Interviewer: The starting design is a 93-residue minibinder: NNYRKITGLSIEEVNEKLRELTYKYLKEEEAKELFDFLKKHGKIAAYVLQPLQVISKSDNAPKANLKAFLNYMYRALKKGGGESAMKWALFHQ

Its target is a CENP-V/GFA domain-containing protein from Pseudomonadota, or possibly one domain of it: MIAPPDRDARCQCGQLRATVRGEPVRVSVCHCLDCQRRSGSAFAMQARYAADDVGVSGETREWSRPGDEGAGAVFHFCPTCGSTVYYCLIDYPGFVTVPVGAFADPHFPAPMVSVYETRKHAWVSLPADIEHHD

How does the binder sit?

Designer: Every structure and binding effect here is computed, not measured. On binder helix 4, Y47 lies against target R26, V113 and E131, while P51, V54 and I55 gather around target F95. Helix 5 covers target Y92. Helix 6 and the tail after it, from W88 to Q93, reach target residues including R26, E69, V115 and Y116. This design is the current lead, and each mutant is built on and compared with whichever design holds that place.

Interviewer: What does F91I, in helix 6, do?

Designer: It is predicted to diminish binding. The phenylalanine rests against target R26 and V115, whereas the isoleucine mutant cannot be placed reliably. Both side chains are hydrophobic, so that property alone seems insufficient here.

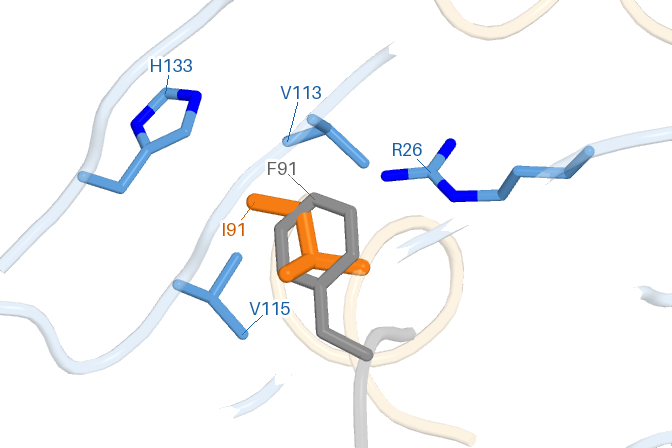
Binder change F91I, with the old side chain gray, the new one orange, and target R26, V113, V115 and H133 blue. Dashes in these pictures mark polar contacts in a single prediction; some don't hold up in repeat predictions, and the text doesn't count them.

Interviewer: And L90E, next door?

Designer: That mutant underperforms in silico. Binder L90 hydrogen-bonds through its backbone to target R26 and R48. Glutamate might seem a natural partner for arginines, but no dependable bound arrangement emerges to support that pairing.

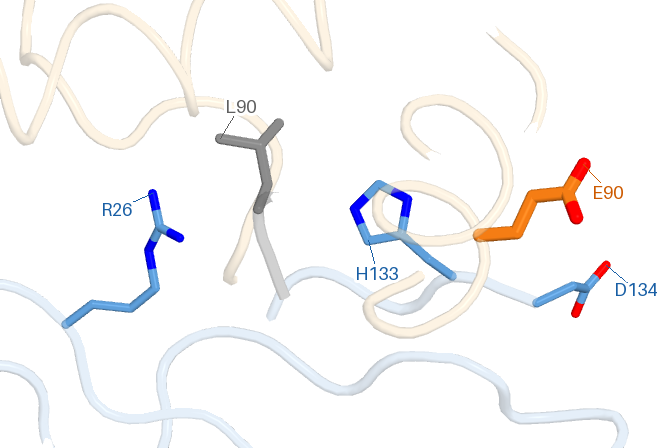
L90E laid onto the earlier design's pose, near target R26, H133 and D134.

Interviewer: What about the shorter acid, L90D?

Designer: It also underperforms in silico, leaving the binder's position uncertain. Either acid could in principle keep leucine's backbone bonds, so those contacts don't explain the decline.

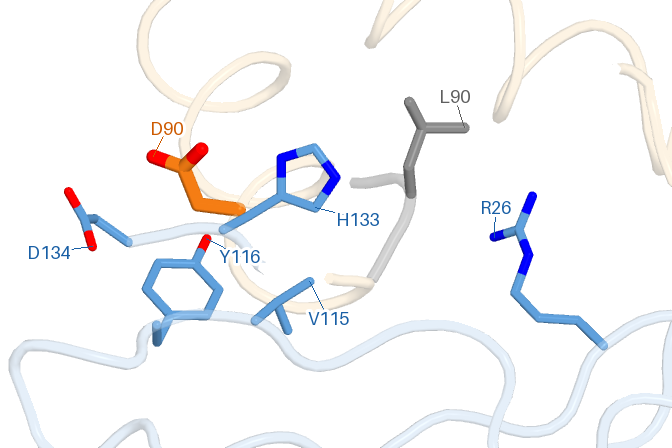
L90D laid onto the earlier design's pose, with target R26, V115, Y116, H133 and D134.

Interviewer: And the opposite charge, L90K?

Designer: Lysine is predicted to diminish binding too, again without a trustworthy placement. Since both charges fare poorly, I infer that the nonpolar leucine may help position its backbone beside the target arginines.

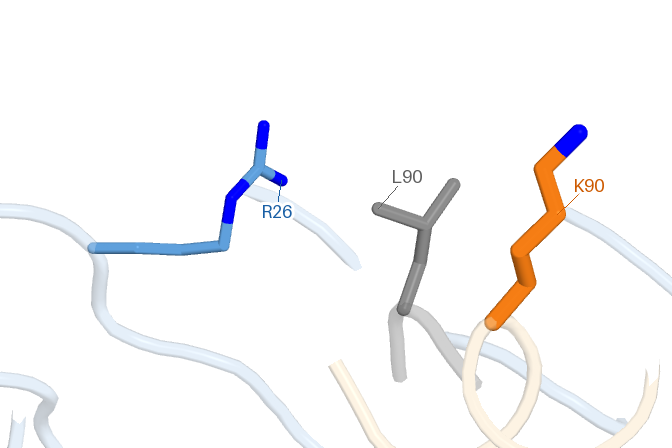
L90K beside target R26.

Interviewer: How does H92N, in the tail, fare?

Designer: In silico, it underperforms the current lead. Histidine touches target C32, and where asparagine would sit is unclear. A small amide may be a poor substitute for the ring's surface.

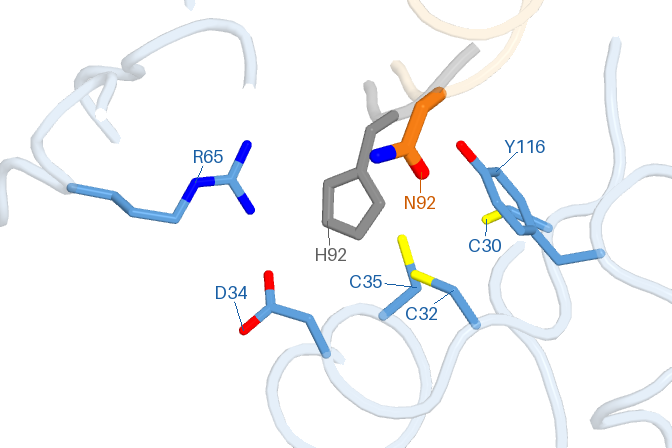
H92N among target C30, C32, D34, C35, R65 and Y116.

Interviewer: What happens with N65Q, in helix 5?

Designer: It is predicted to boost binding and becomes the current lead. Asparagine leans on target Y92, while the longer glutamine meets target P93 and hydrogen-bonds to the backbone of G94. The extra reach may help, but other contacts move too: binder Q93 gains a hydrogen bond to target Q46, and binder K79 loses one to target D68.

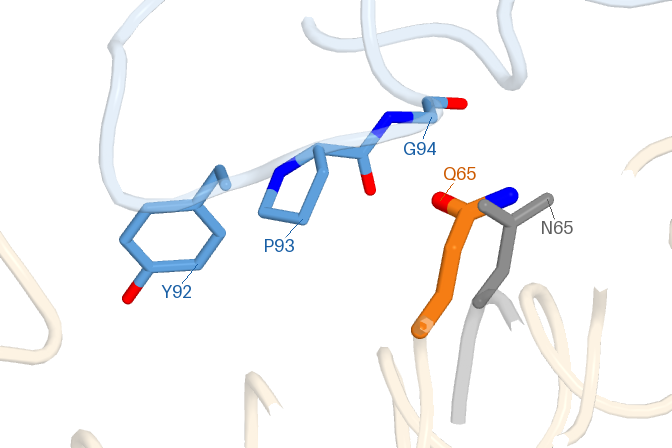
N65Q beside target Y92, P93 and G94.

Interviewer: With Q65 in place, what about P51W in helix 4?

Designer: The mutant underperforms in silico. Proline sits against target F95, and with tryptophan there is no convincing model of the complex. The much larger side chain may not fit.

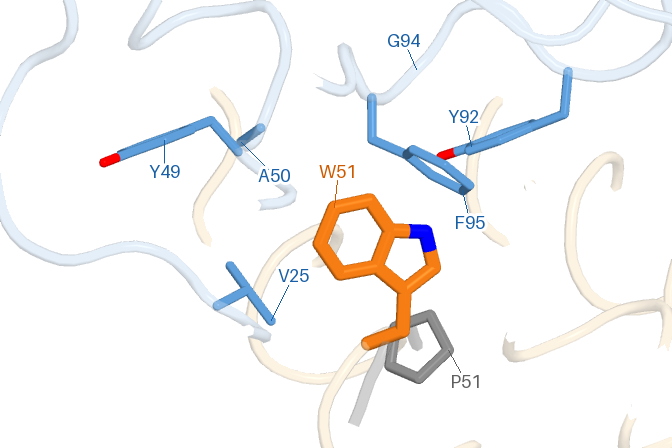
P51W with target V25, Y49, A50, Y92, G94 and F95.

Interviewer: And V54S, a turn further along?

Designer: Predicted binding diminishes. Valine nestles among target V25, A50 and F95, a hydrophobic patch on the strands. The serine mutant's placement is unresolved, but a small polar group would plausibly cover that patch poorly.

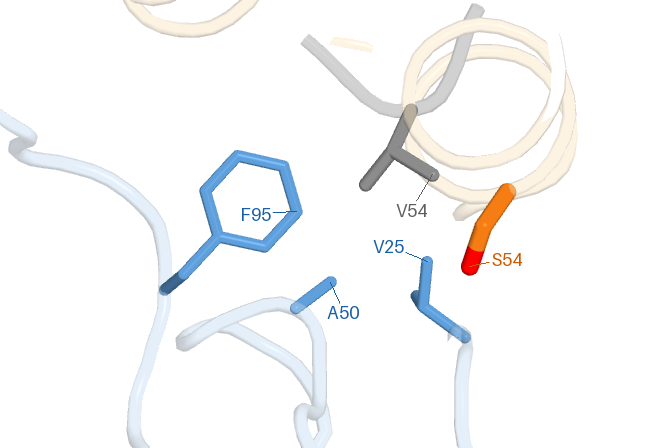
V54S beside target V25, A50 and F95.

Interviewer: What does F91V do?

Designer: It is predicted to diminish binding sharply. In the current lead, the ring spans target R26, V113, V115 and H133. Valine probably cannot cover that breadth, though its complex is too uncertain to read contacts from.

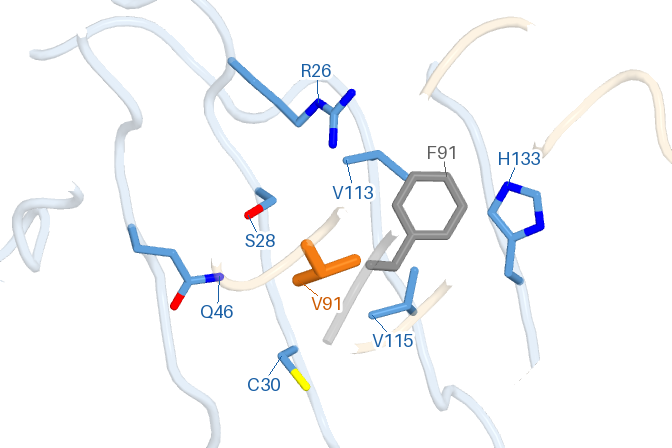
F91V with target residues including R26, V113, V115 and H133.

Interviewer: How about W88K, also in helix 6?

Designer: It outperforms by a wide margin in silico, so the current lead now carries both Q65 and K88. Tryptophan lies against target Y116, whereas lysine only grazes target E69. A positive charge may suit that acidic loop, but so faint a contact hardly explains the gain. Neighbouring adjustments may contribute: binder F91 leaves target R26 and meets E131, and binder H92 reaches target V115.

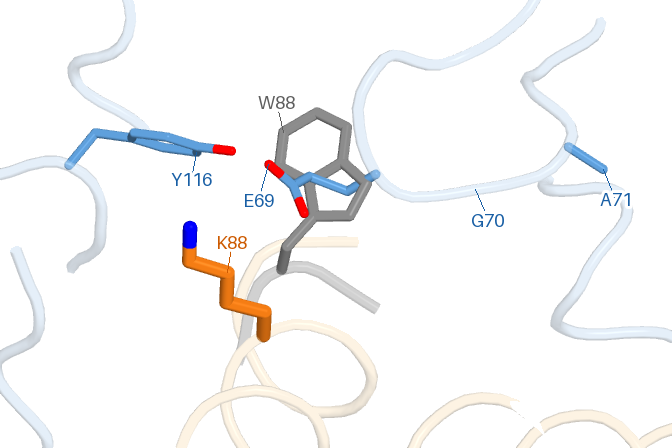
W88K near target E69, G70, A71 and Y116.

Interviewer: What if Q65N restores the starting asparagine?

Designer: That is predicted to boost binding, giving a current lead with N65 and K88. Both amides touch target P93 here, so the contacts offer no explanation. Glutamine is favored alongside W88 and asparagine alongside K88, suggesting that the preference depends on the rest of the interface.

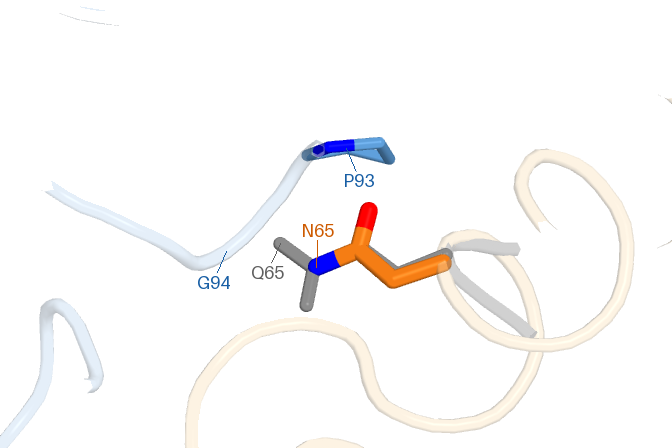
Q65N beside target P93 and G94.

Interviewer: What comes of Y72K, in helix 5?

Designer: It underperforms heavily in silico. Tyrosine lies across target D91 and Y92. Lysine forms a salt bridge with D91 but gives up Y92, and binder R75 loses its own bridge to D91. The change appears merely to swap one charge pair for another while sacrificing aromatic packing.

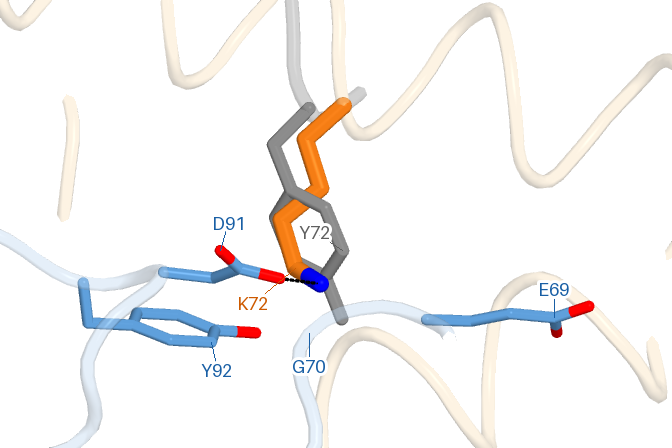
Y72K with target E69, G70, D91 and Y92.

Interviewer: And F91S?

Designer: Binding is predicted to diminish greatly. Phenylalanine now contacts target V113, E131 and H133, and the serine mutant has no reliable placement. Losing nearly all of that nonpolar side chain is the likely cost.

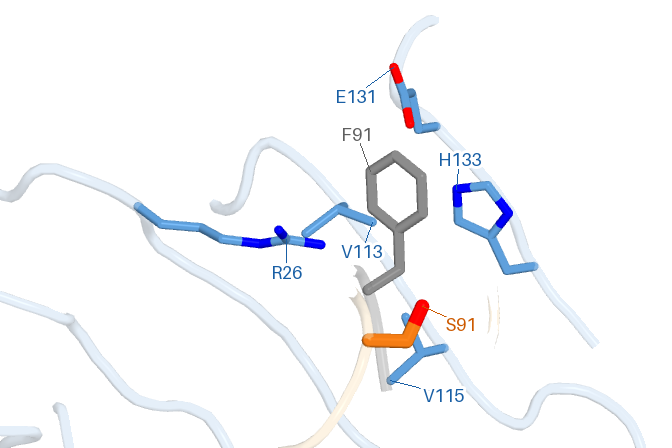
F91S among target R26, V113, V115, E131 and H133.

Interviewer: What about F91M?

Designer: It too falls far below the current lead in silico. Methionine keeps target H133 and reaches V115, but lacks the ring's contacts with V113 and E131. Together with isoleucine, valine and serine, it suggests that this site prefers a broad, flat aromatic group.

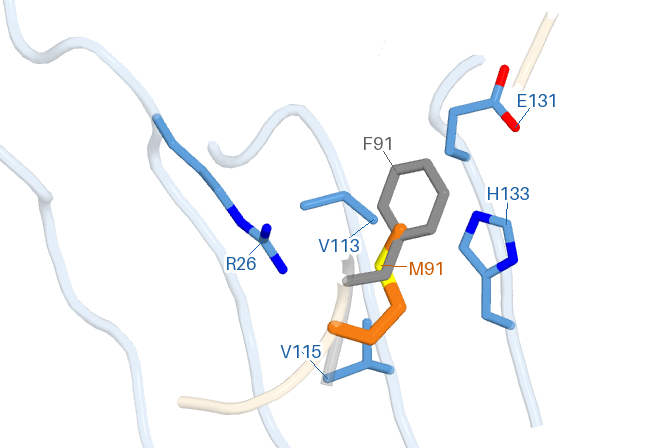
F91M beside target R26, V113, V115, E131 and H133.

Interviewer: How does D59T, in the loop after helix 4, compare?

Designer: Predicted binding is essentially unchanged, so the current lead stays. Aspartate puts a negative charge near target D52. Threonine removes that charge, keeps the backbone hydrogen bond to D52 and adds a side-chain one. However, binder S58 loses its bond to the same residue, which may cancel the benefit.

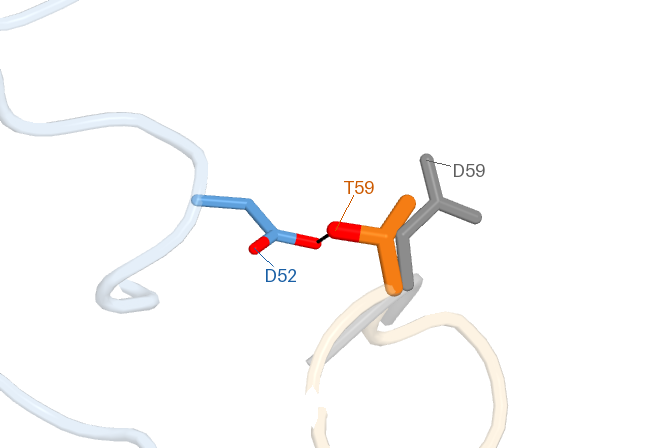
D59T beside target D52.

Interviewer: What does Y72N do?

Designer: It underperforms in silico. Asparagine hydrogen-bonds to the backbone of target D91, replacing tyrosine's packing against D91 and Y92. As with lysine, binder R75 loses its salt bridge, so the ring may support nearby contacts as well as making its own.

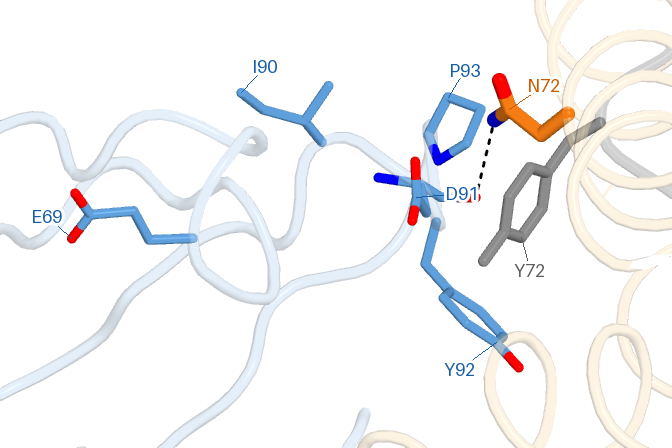
Y72N with target E69, I90, D91, Y92 and P93.

Interviewer: And K88H?

Designer: That change is predicted to diminish binding substantially. Histidine leaves target E69 to lean on and hydrogen-bond with Y116. The binder shifts, separating its F91 from target E131 and its H92 from target V115. Tryptophan also engages Y116, so a ring here may draw the binder into a less favorable position.

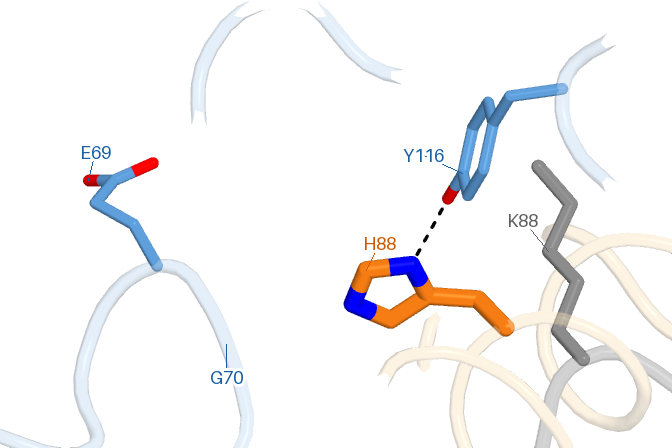
K88H near target E69, G70 and Y116.

Interviewer: Which design comes out best overall?

Designer: The one with K88 and the restored N65. It differs from the start only by W88K, far outperforms it in silico, and has a confidently predicted interface.

Its sequence is: NNYRKITGLSIEEVNEKLRELTYKYLKEEEAKELFDFLKKHGKIAAYVLQPLQVISKSDNAPKANLKAFLNYMYRALKKGGGESAMKKALFHQ

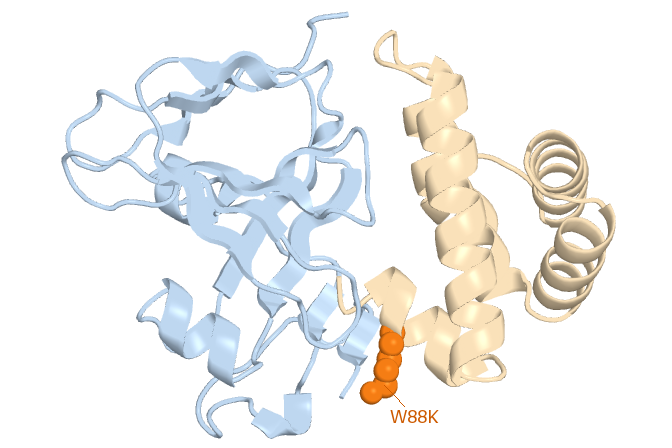
The final complex, with the target pale blue, the binder pale orange and the side chain changed by W88K as orange spheres.

Interviewer: So what does this target want from a binder?

Designer: The predictions favor phenylalanine at binder position 91, against target V113, E131 and H133, and tyrosine at 72, against target D91 and Y92, with binder R75 pairing with D91. On helix 4, they favor the compact, nonpolar P51 and V54 over the patch around target F95. At binder position 88, they prefer lysine near target E69 to a ring that engages Y116.

They also favor keeping leucine at binder position 90, whose backbone bonds to target R26 and Y92 in the best design, and histidine at 92, against target V115, Y116 and H133. Binder position 59 accepts aspartate or threonine, while the better amide at 65 depends on context.

The changes they count against are nonaromatic side chains at 72 or 91, charge at 90, great bulk at 51, and small polar replacements at 54 or 92. A new hydrogen bond or salt bridge is not enough to boost predicted binding, and has to be weighed against the contacts it displaces.